Editing a nanobody against the peptide chaperone PqqD

The starting design was a 122-residue nanobody (VHH) whose CDR2 and CDR3 loops lay against helices and a neighboring strand of PqqD, the pyrroloquinoline quinone biosynthesis peptide chaperone from Hyphomicrobiales. Every structure and binding effect described here was computed rather than measured.

Target sequence: MTPLSASDILVRPTWARLKHCEIRGQWVLLVPEQVLYPCPTTVEVLERLAAPTRYGAVIDALADEYDAPVDVIEADLSPLVMGLVEQGYVRRVDA

Starting nanobody: EVQLVESGGGLVQPGGSLTLSCAASGFTVSSRAMAWYRQAPGKKRELVAGISAYGLTKYADSVKGRFTISRDNAKNSVYLQMNSLRAEDTAVYYCAASLSKRLSRSIDDYYWGQGTLVTVSS

Predicted complex (target, then binder):
């Protein structure tokens, strides 16, 4: 599996539907035959990937919103996003 | 119509604890970023704690480890648990509801409650 680069373009496939459950007040990821309960950080990432988006832009936006260093955000996100790519819930868009 | 009503303020000794409550109406607290701000006399309103619609939290450095923001979706309410209170925590505390799912640096991007006074004094 090729390591993520800030220049990679990522997207959440249309069949992986991120929904807010009003009753429980939490976010769920609806995939074929499964309901997943992502952590808040994963939800933040998945929401930002509804359309093809540069990975570095996701990092920069979270660093700005949470007043955190870019390298800390990148270190927190990289294993999480690689896991989503491995599971097929996020795709790299070919250049 | 968005409305926010704070409660739970009062007089407390240094080292004590208080829980502030914010009852929301006109929207679901989980659909917006929510925050607690405070303002001491003669000072600017400053962020204390925030929670995005997605559940990520943010704290001012001066309160990290002592304050906790939380939501209760069933009661449509937001809370601020304040522990190990200090004299410098004395302020009017405001509940704020963002115009969006994300926390903002601009106070103009929030709806505001009326505030609840917290006094930390011997």

Residues are numbered sequentially along each chain, not by an antibody scheme. In CDR2, S52 hydrogen-bonded to target E44 and Y66, and the A53 backbone to target W27. Binder Y54 rested against target W27, V43, E44 and E47, and binder L56 against target P40, E44 and Y66. Binder K58 met target E65 and Y66 and formed a salt bridge with target D67. In CDR3, K101 leaned on target W27, while R102, L103 and R105 spanned target R48, D64, E65 and D67.

Step 1. The binder carrying L103→R was predicted to fall far short of the incumbent, the best design so far and at this point the starting one. This CDR3 leucine had hydrogen-bonded through its backbone to target E65, and the variant could not be placed reliably. Arginine has the same backbone, so that bond alone did not explain the loss.

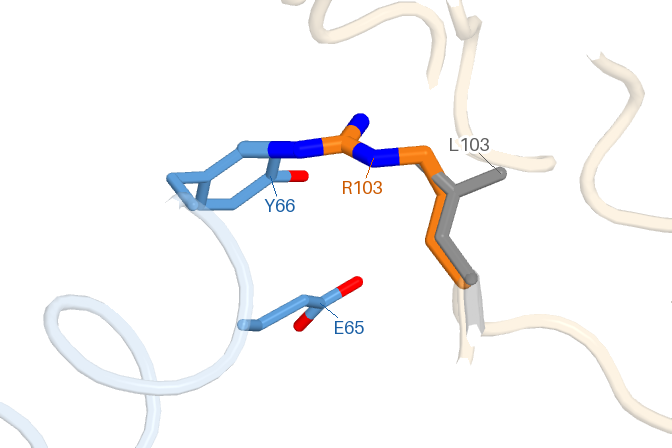
L103→R beside target E65 and Y66, with the old side chain gray, the new one orange and target residues blue. These views use one predicted model apiece and draw its polar contacts as dashes; only those that persist from model to model count as bonds in the text.

Step 2. Giving the binder S30→D produced essentially no change in predicted binding. In CDR1, serine had only grazed target H20 and G25, whereas aspartate hydrogen-bonded to H20. The new bond may merely have repaid the cost of drawing a charged group out of water, and serine was retained.

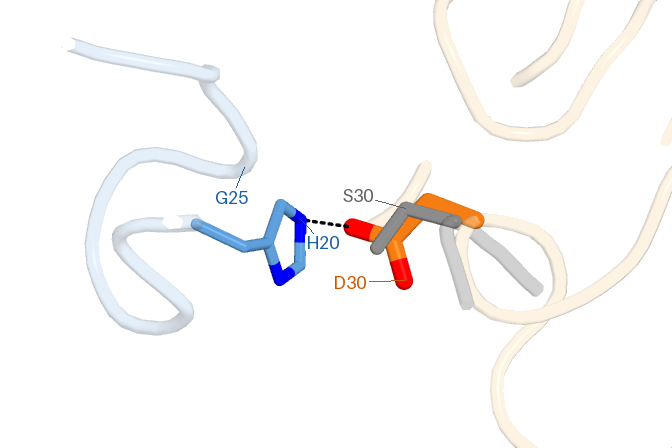
S30→D with target H20 and G25.

Step 3. The R102→S variant was expected to associate far less readily than the incumbent. Arginine had lain against target R48 and E65, despite sharing a positive charge with R48. Serine removed that repulsion but left no dependable binding mode, suggesting that the long side chain gave more than it cost.

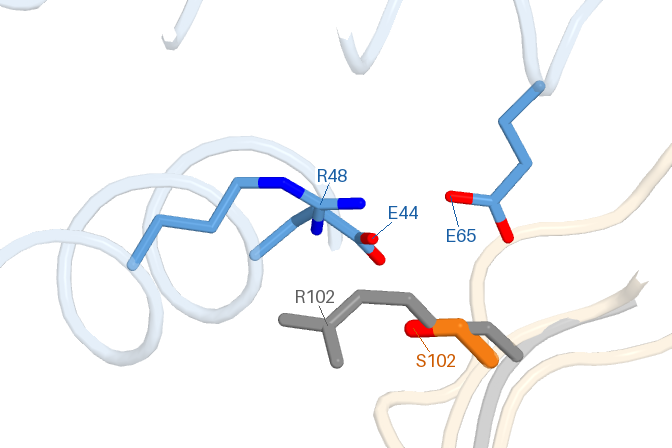
R102→S with target E44, R48 and E65.

Step 4. Our calculations indicated that R102→Y strongly disfavored complex formation. Tyrosine offered a broad ring in place of arginine's contact with target R48 and E65, yet the binder's position became uncertain. Bulk alone was apparently insufficient.

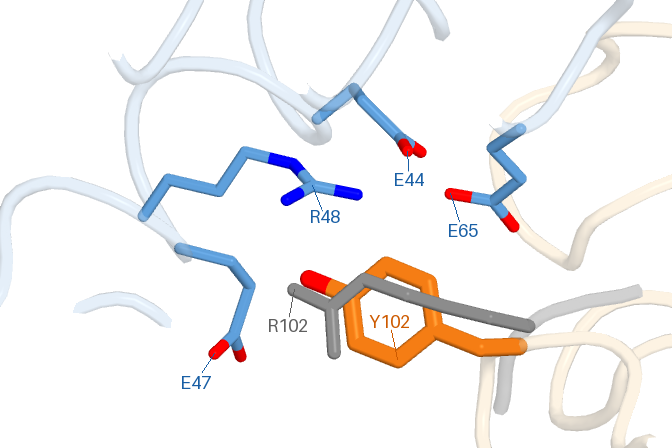
R102→Y among target E44, E47, R48 and E65.

Step 5. With R102→N, modelled binding came out far weaker than for the incumbent, and no clear arrangement emerged. Asparagine can donate hydrogen bonds, but it probably lacked the reach and charge that suited arginine to the surface around target E65.

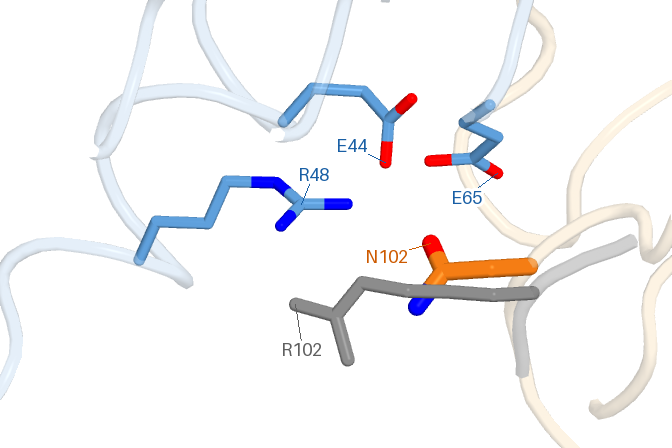
R102→N near target E44, R48 and E65.

Step 6. The binder carrying R105→S greatly underperformed the incumbent in predicted binding. This CDR3 arginine had formed salt bridges with target D64 and D67 and a hydrogen bond to the D64 backbone. A short, neutral serine cannot form such bridges, which plausibly explained why the variant had no well-defined fit.

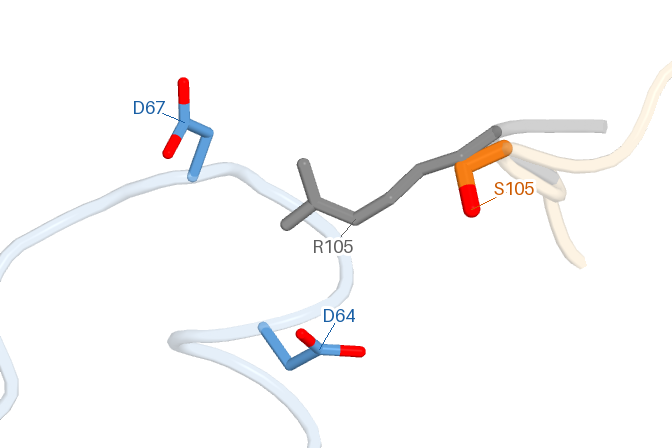
R105→S with target D64 and D67.

Step 7. Taking on S52→R brought a large loss of computed binding. Serine had hydrogen-bonded to target E44 and Y66, and the arginine variant could not be positioned with confidence. Although a positive charge might seem suited to E44, the site probably had too little room.

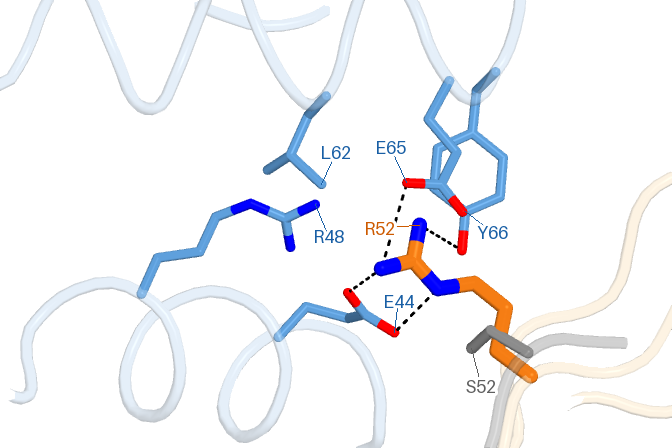
S52→R among target E44, R48, L62, E65 and Y66.

Step 8. The R102→K variant was predicted to associate less readily than the incumbent. Lysine kept the contact with target E65 and stayed near the like charge of target R48, but no longer nestled against it. The loss was milder than with the neutral replacements, suggesting that length and positive charge supplied part of arginine's value.

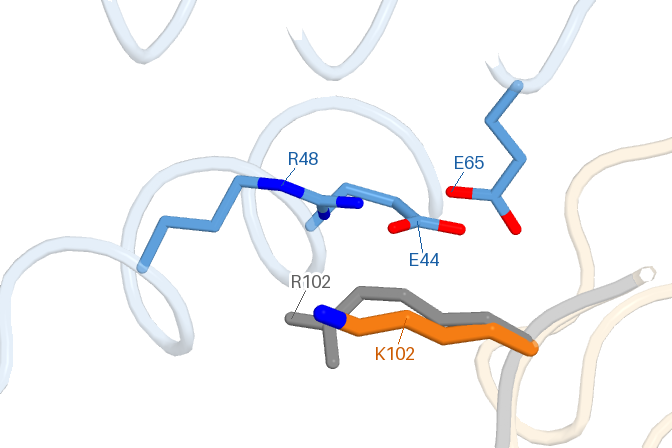
R102→K with target E44, R48 and E65.

Step 9. Our calculations indicated that T57→I disfavored complex formation. The CDR2 threonine had only brushed target Y66, yet isoleucine left the binding mode unresolved. So slight a contact did not account for the result.

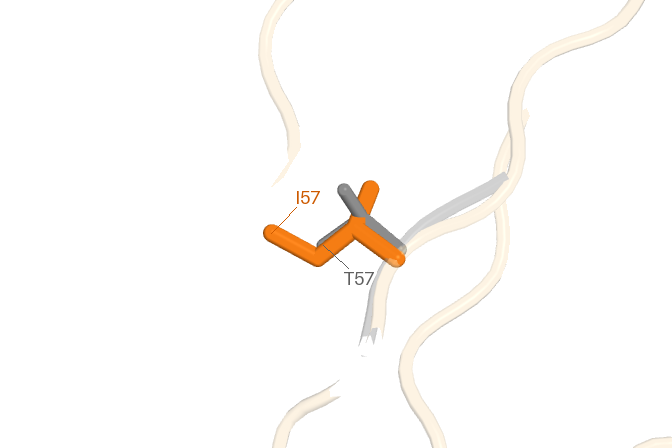
T57→I, with no target residue close enough to draw.

Step 10. With A53→V, predicted binding was far weaker than for the incumbent. Alanine had hydrogen-bonded through its backbone to target W27, while valine yielded no trustworthy placement. Its branched side chain may have crowded this close approach.

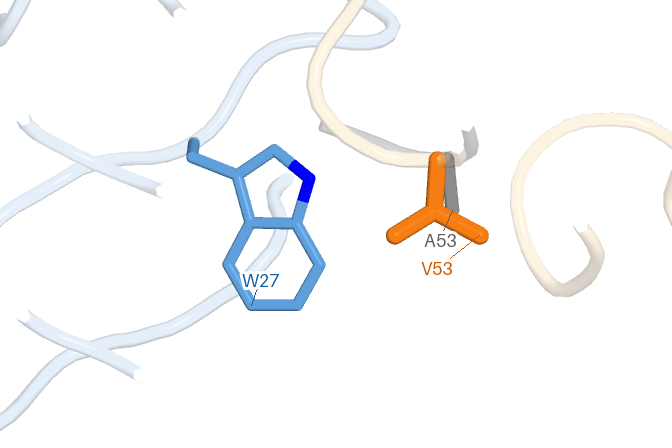
A53→V beside target W27.

Step 11. The binder carrying Y54→S outperformed the incumbent in modelled binding and replaced it. Tyrosine had covered target W27, V43, E44 and E47. Serine instead tucked against target P40, V43 and E44, hydrogen-bonding to E44 and the P40 backbone. Elsewhere, binder T28 gained contact with target H20 and a hydrogen bond to target E22, and binder S30 bonded to the backbone of target G25. In exchange, binder K58 lost its packing against target Y66, and target E65 lost both its contact with binder R102 and its bond to the binder's L103 backbone. The smaller side chain seemingly let the nanobody resettle and engage CDR1.

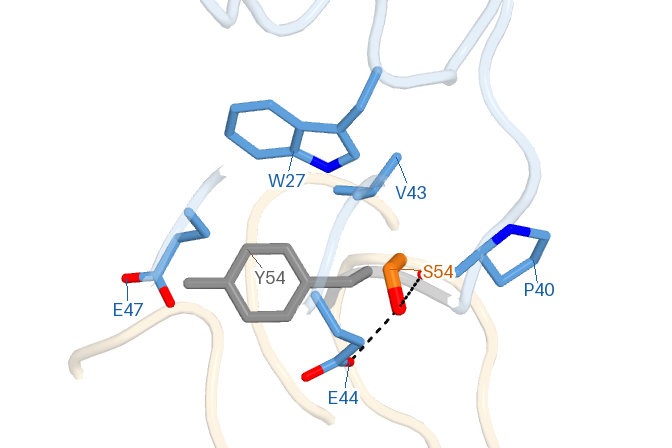
Y54→S with target W27, P40, V43, E44 and E47.

Step 12. Adding T57→D to the new incumbent left predicted binding about the same, and the edit was not kept. Aspartate, like threonine, only skimmed target Y66, consistent with a position that contributed little directly.

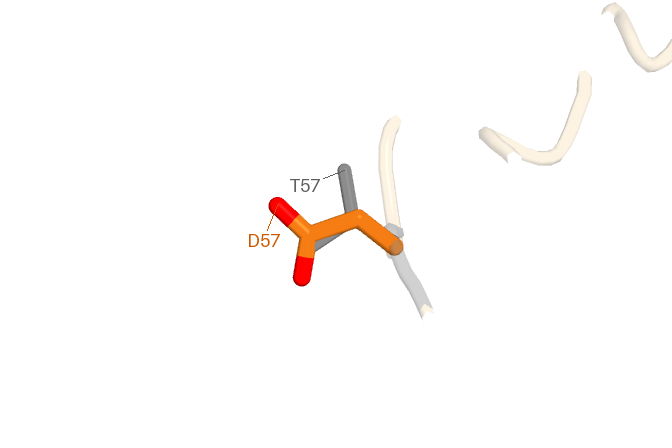
T57→D, with no target residue near enough to appear.

Step 13. The R102→L variant was expected to associate much less readily than the incumbent. By now, arginine formed a salt bridge with target E47 while still lying against target R48. Leucine gave no reliable complex, presumably because hydrocarbon alone could not replace that pairing.

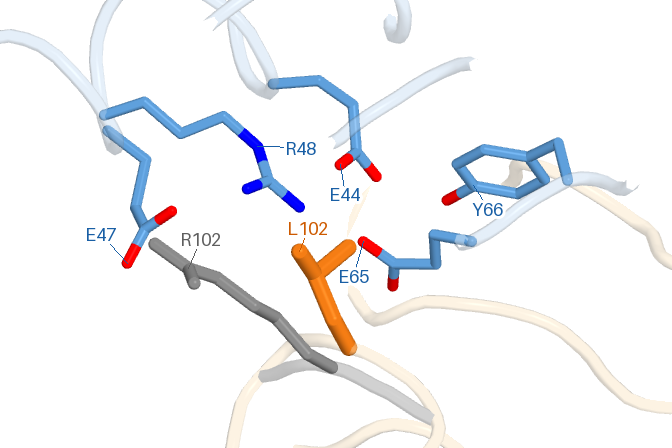
R102→L laid onto the earlier design's pose, with target E44, E47, R48, E65 and Y66.

Step 14. Our calculations indicated that R102→F strongly disfavored complex formation. Phenylalanine had no charge to offer target E47, and placement was again uncertain. Every neutral residue tried here, small or large, had fared much worse than arginine, pointing to a need for a long, positive side chain.

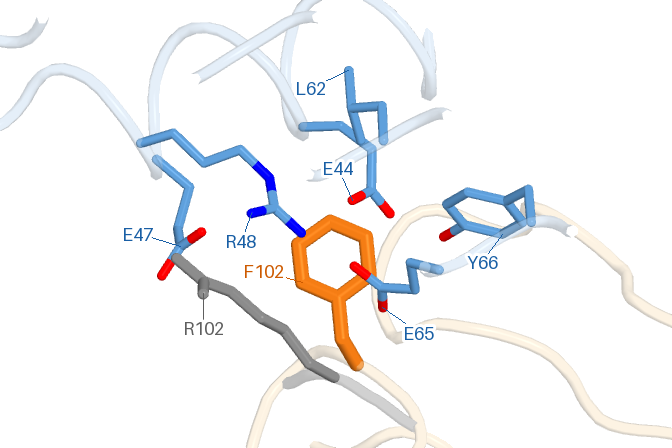
R102→F laid onto the earlier design's pose, with target E44, E47, R48, L62, E65 and Y66.

Step 15. With R105→Y, computed binding came out far weaker than for the incumbent. Arginine had still bridged target D64 and D67, and tyrosine left no convincing fit. Together with the serine result, this suggested that the acidic pair called for a positive partner.

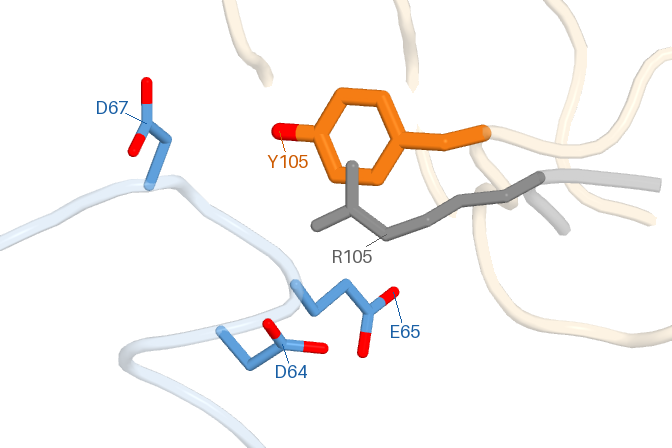
R105→Y near target D64, E65 and D67.

Step 16. The binder carrying G55→L was predicted to underperform the incumbent by a wide margin. Glycine had made only glancing contact with target P40, and the variant's orientation was unresolved. Leucine may have crowded the proline or strained a CDR2 turn that relied on glycine's flexibility.

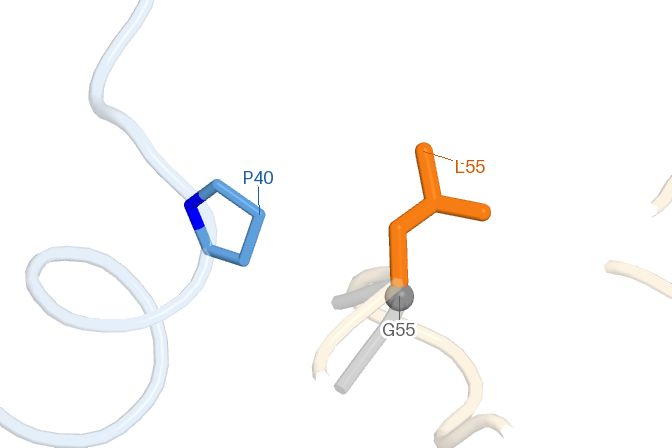
G55→L beside target P40.

Step 17. Taking on A53→S improved predicted binding, and the variant became the incumbent. Alanine had by then been resting against target W27, whereas serine hydrogen-bonded to it. Binder K101 gained a salt bridge with target E47, and the backbone of binder S30 exchanged a bond to target W27 for one to target H20. Binder T28 and S31 lost their packing against that histidine. Unlike valine, serine apparently added a polar contact without too much bulk.

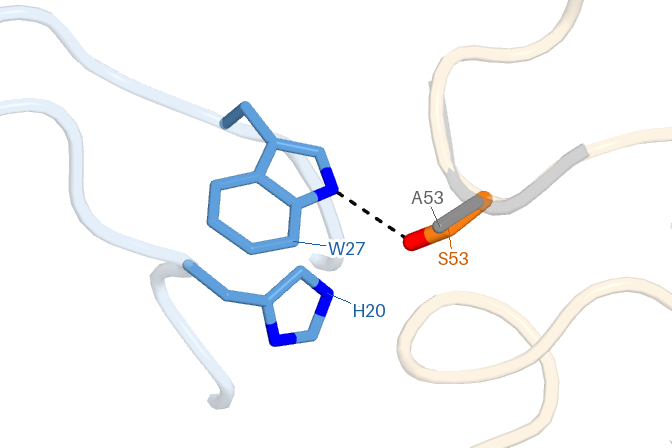
A53→S with target H20 and W27.

Step 18. The S52→A variant was predicted to associate more readily than the incumbent and was kept. Serine's hydrogen bonds to target E44 and Y66 gave way to faint contact with both, so the contacts did not explain the gain. Perhaps burying the hydroxyl had cost more than its bonds returned, while alanine, unlike arginine, was small enough to fit.

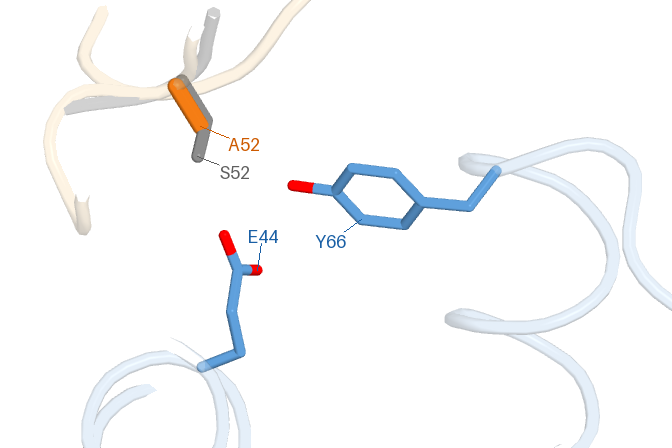
S52→A with target E44 and Y66.

The best design combined Y54→S, A53→S and S52→A. Its predicted binding was far better than that of the starting design, and its interface was modelled with confidence.

Final nanobody: EVQLVESGGGLVQPGGSLTLSCAASGFTVSSRAMAWYRQAPGKKRELVAGIASSGLTKYADSVKGRFTISRDNAKNSVYLQMNSLRAEDTAVYYCAASLSKRLSRSIDDYYWGQGTLVTVSS

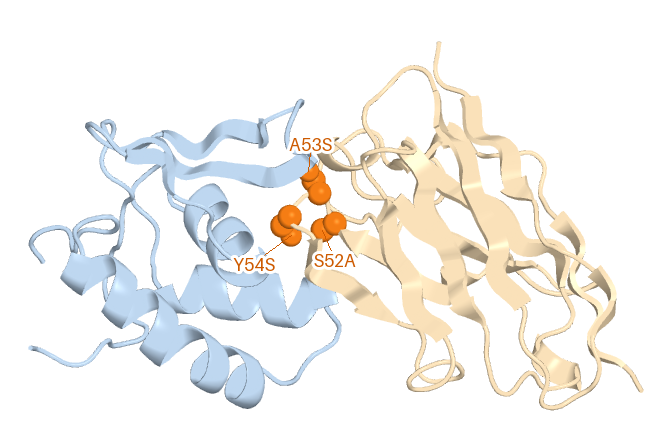
The final complex, with the target pale blue, the binder pale orange and the side chains changed by S52→A, A53→S and Y54→S as orange spheres.

Against this target, the predictions favored long, positive side chains facing the acidic surface: binder R105 at target D64 and D67, binder K58 at target D67, and binder K101 and R102 at target E47. Arginine was preferred at binder position 102 even beside target R48. The roles of binder K58 and K101 rested on modelled contacts alone, as did the hydrophobic contact of binder L56 with target P40, E44 and Y66. Binder T28, S30 and framework N73 added hydrogen bonds to target E22, H20 and G25, respectively.

In CDR2, the predictions favored small residues: alanine at 52, serine at 53 to bond with target W27, serine at 54 to bond with target E44, and glycine at 55. They argued against bulky side chains at binder positions 52 to 55, isoleucine at 57, arginine at 103, and every tested replacement of R102 or R105.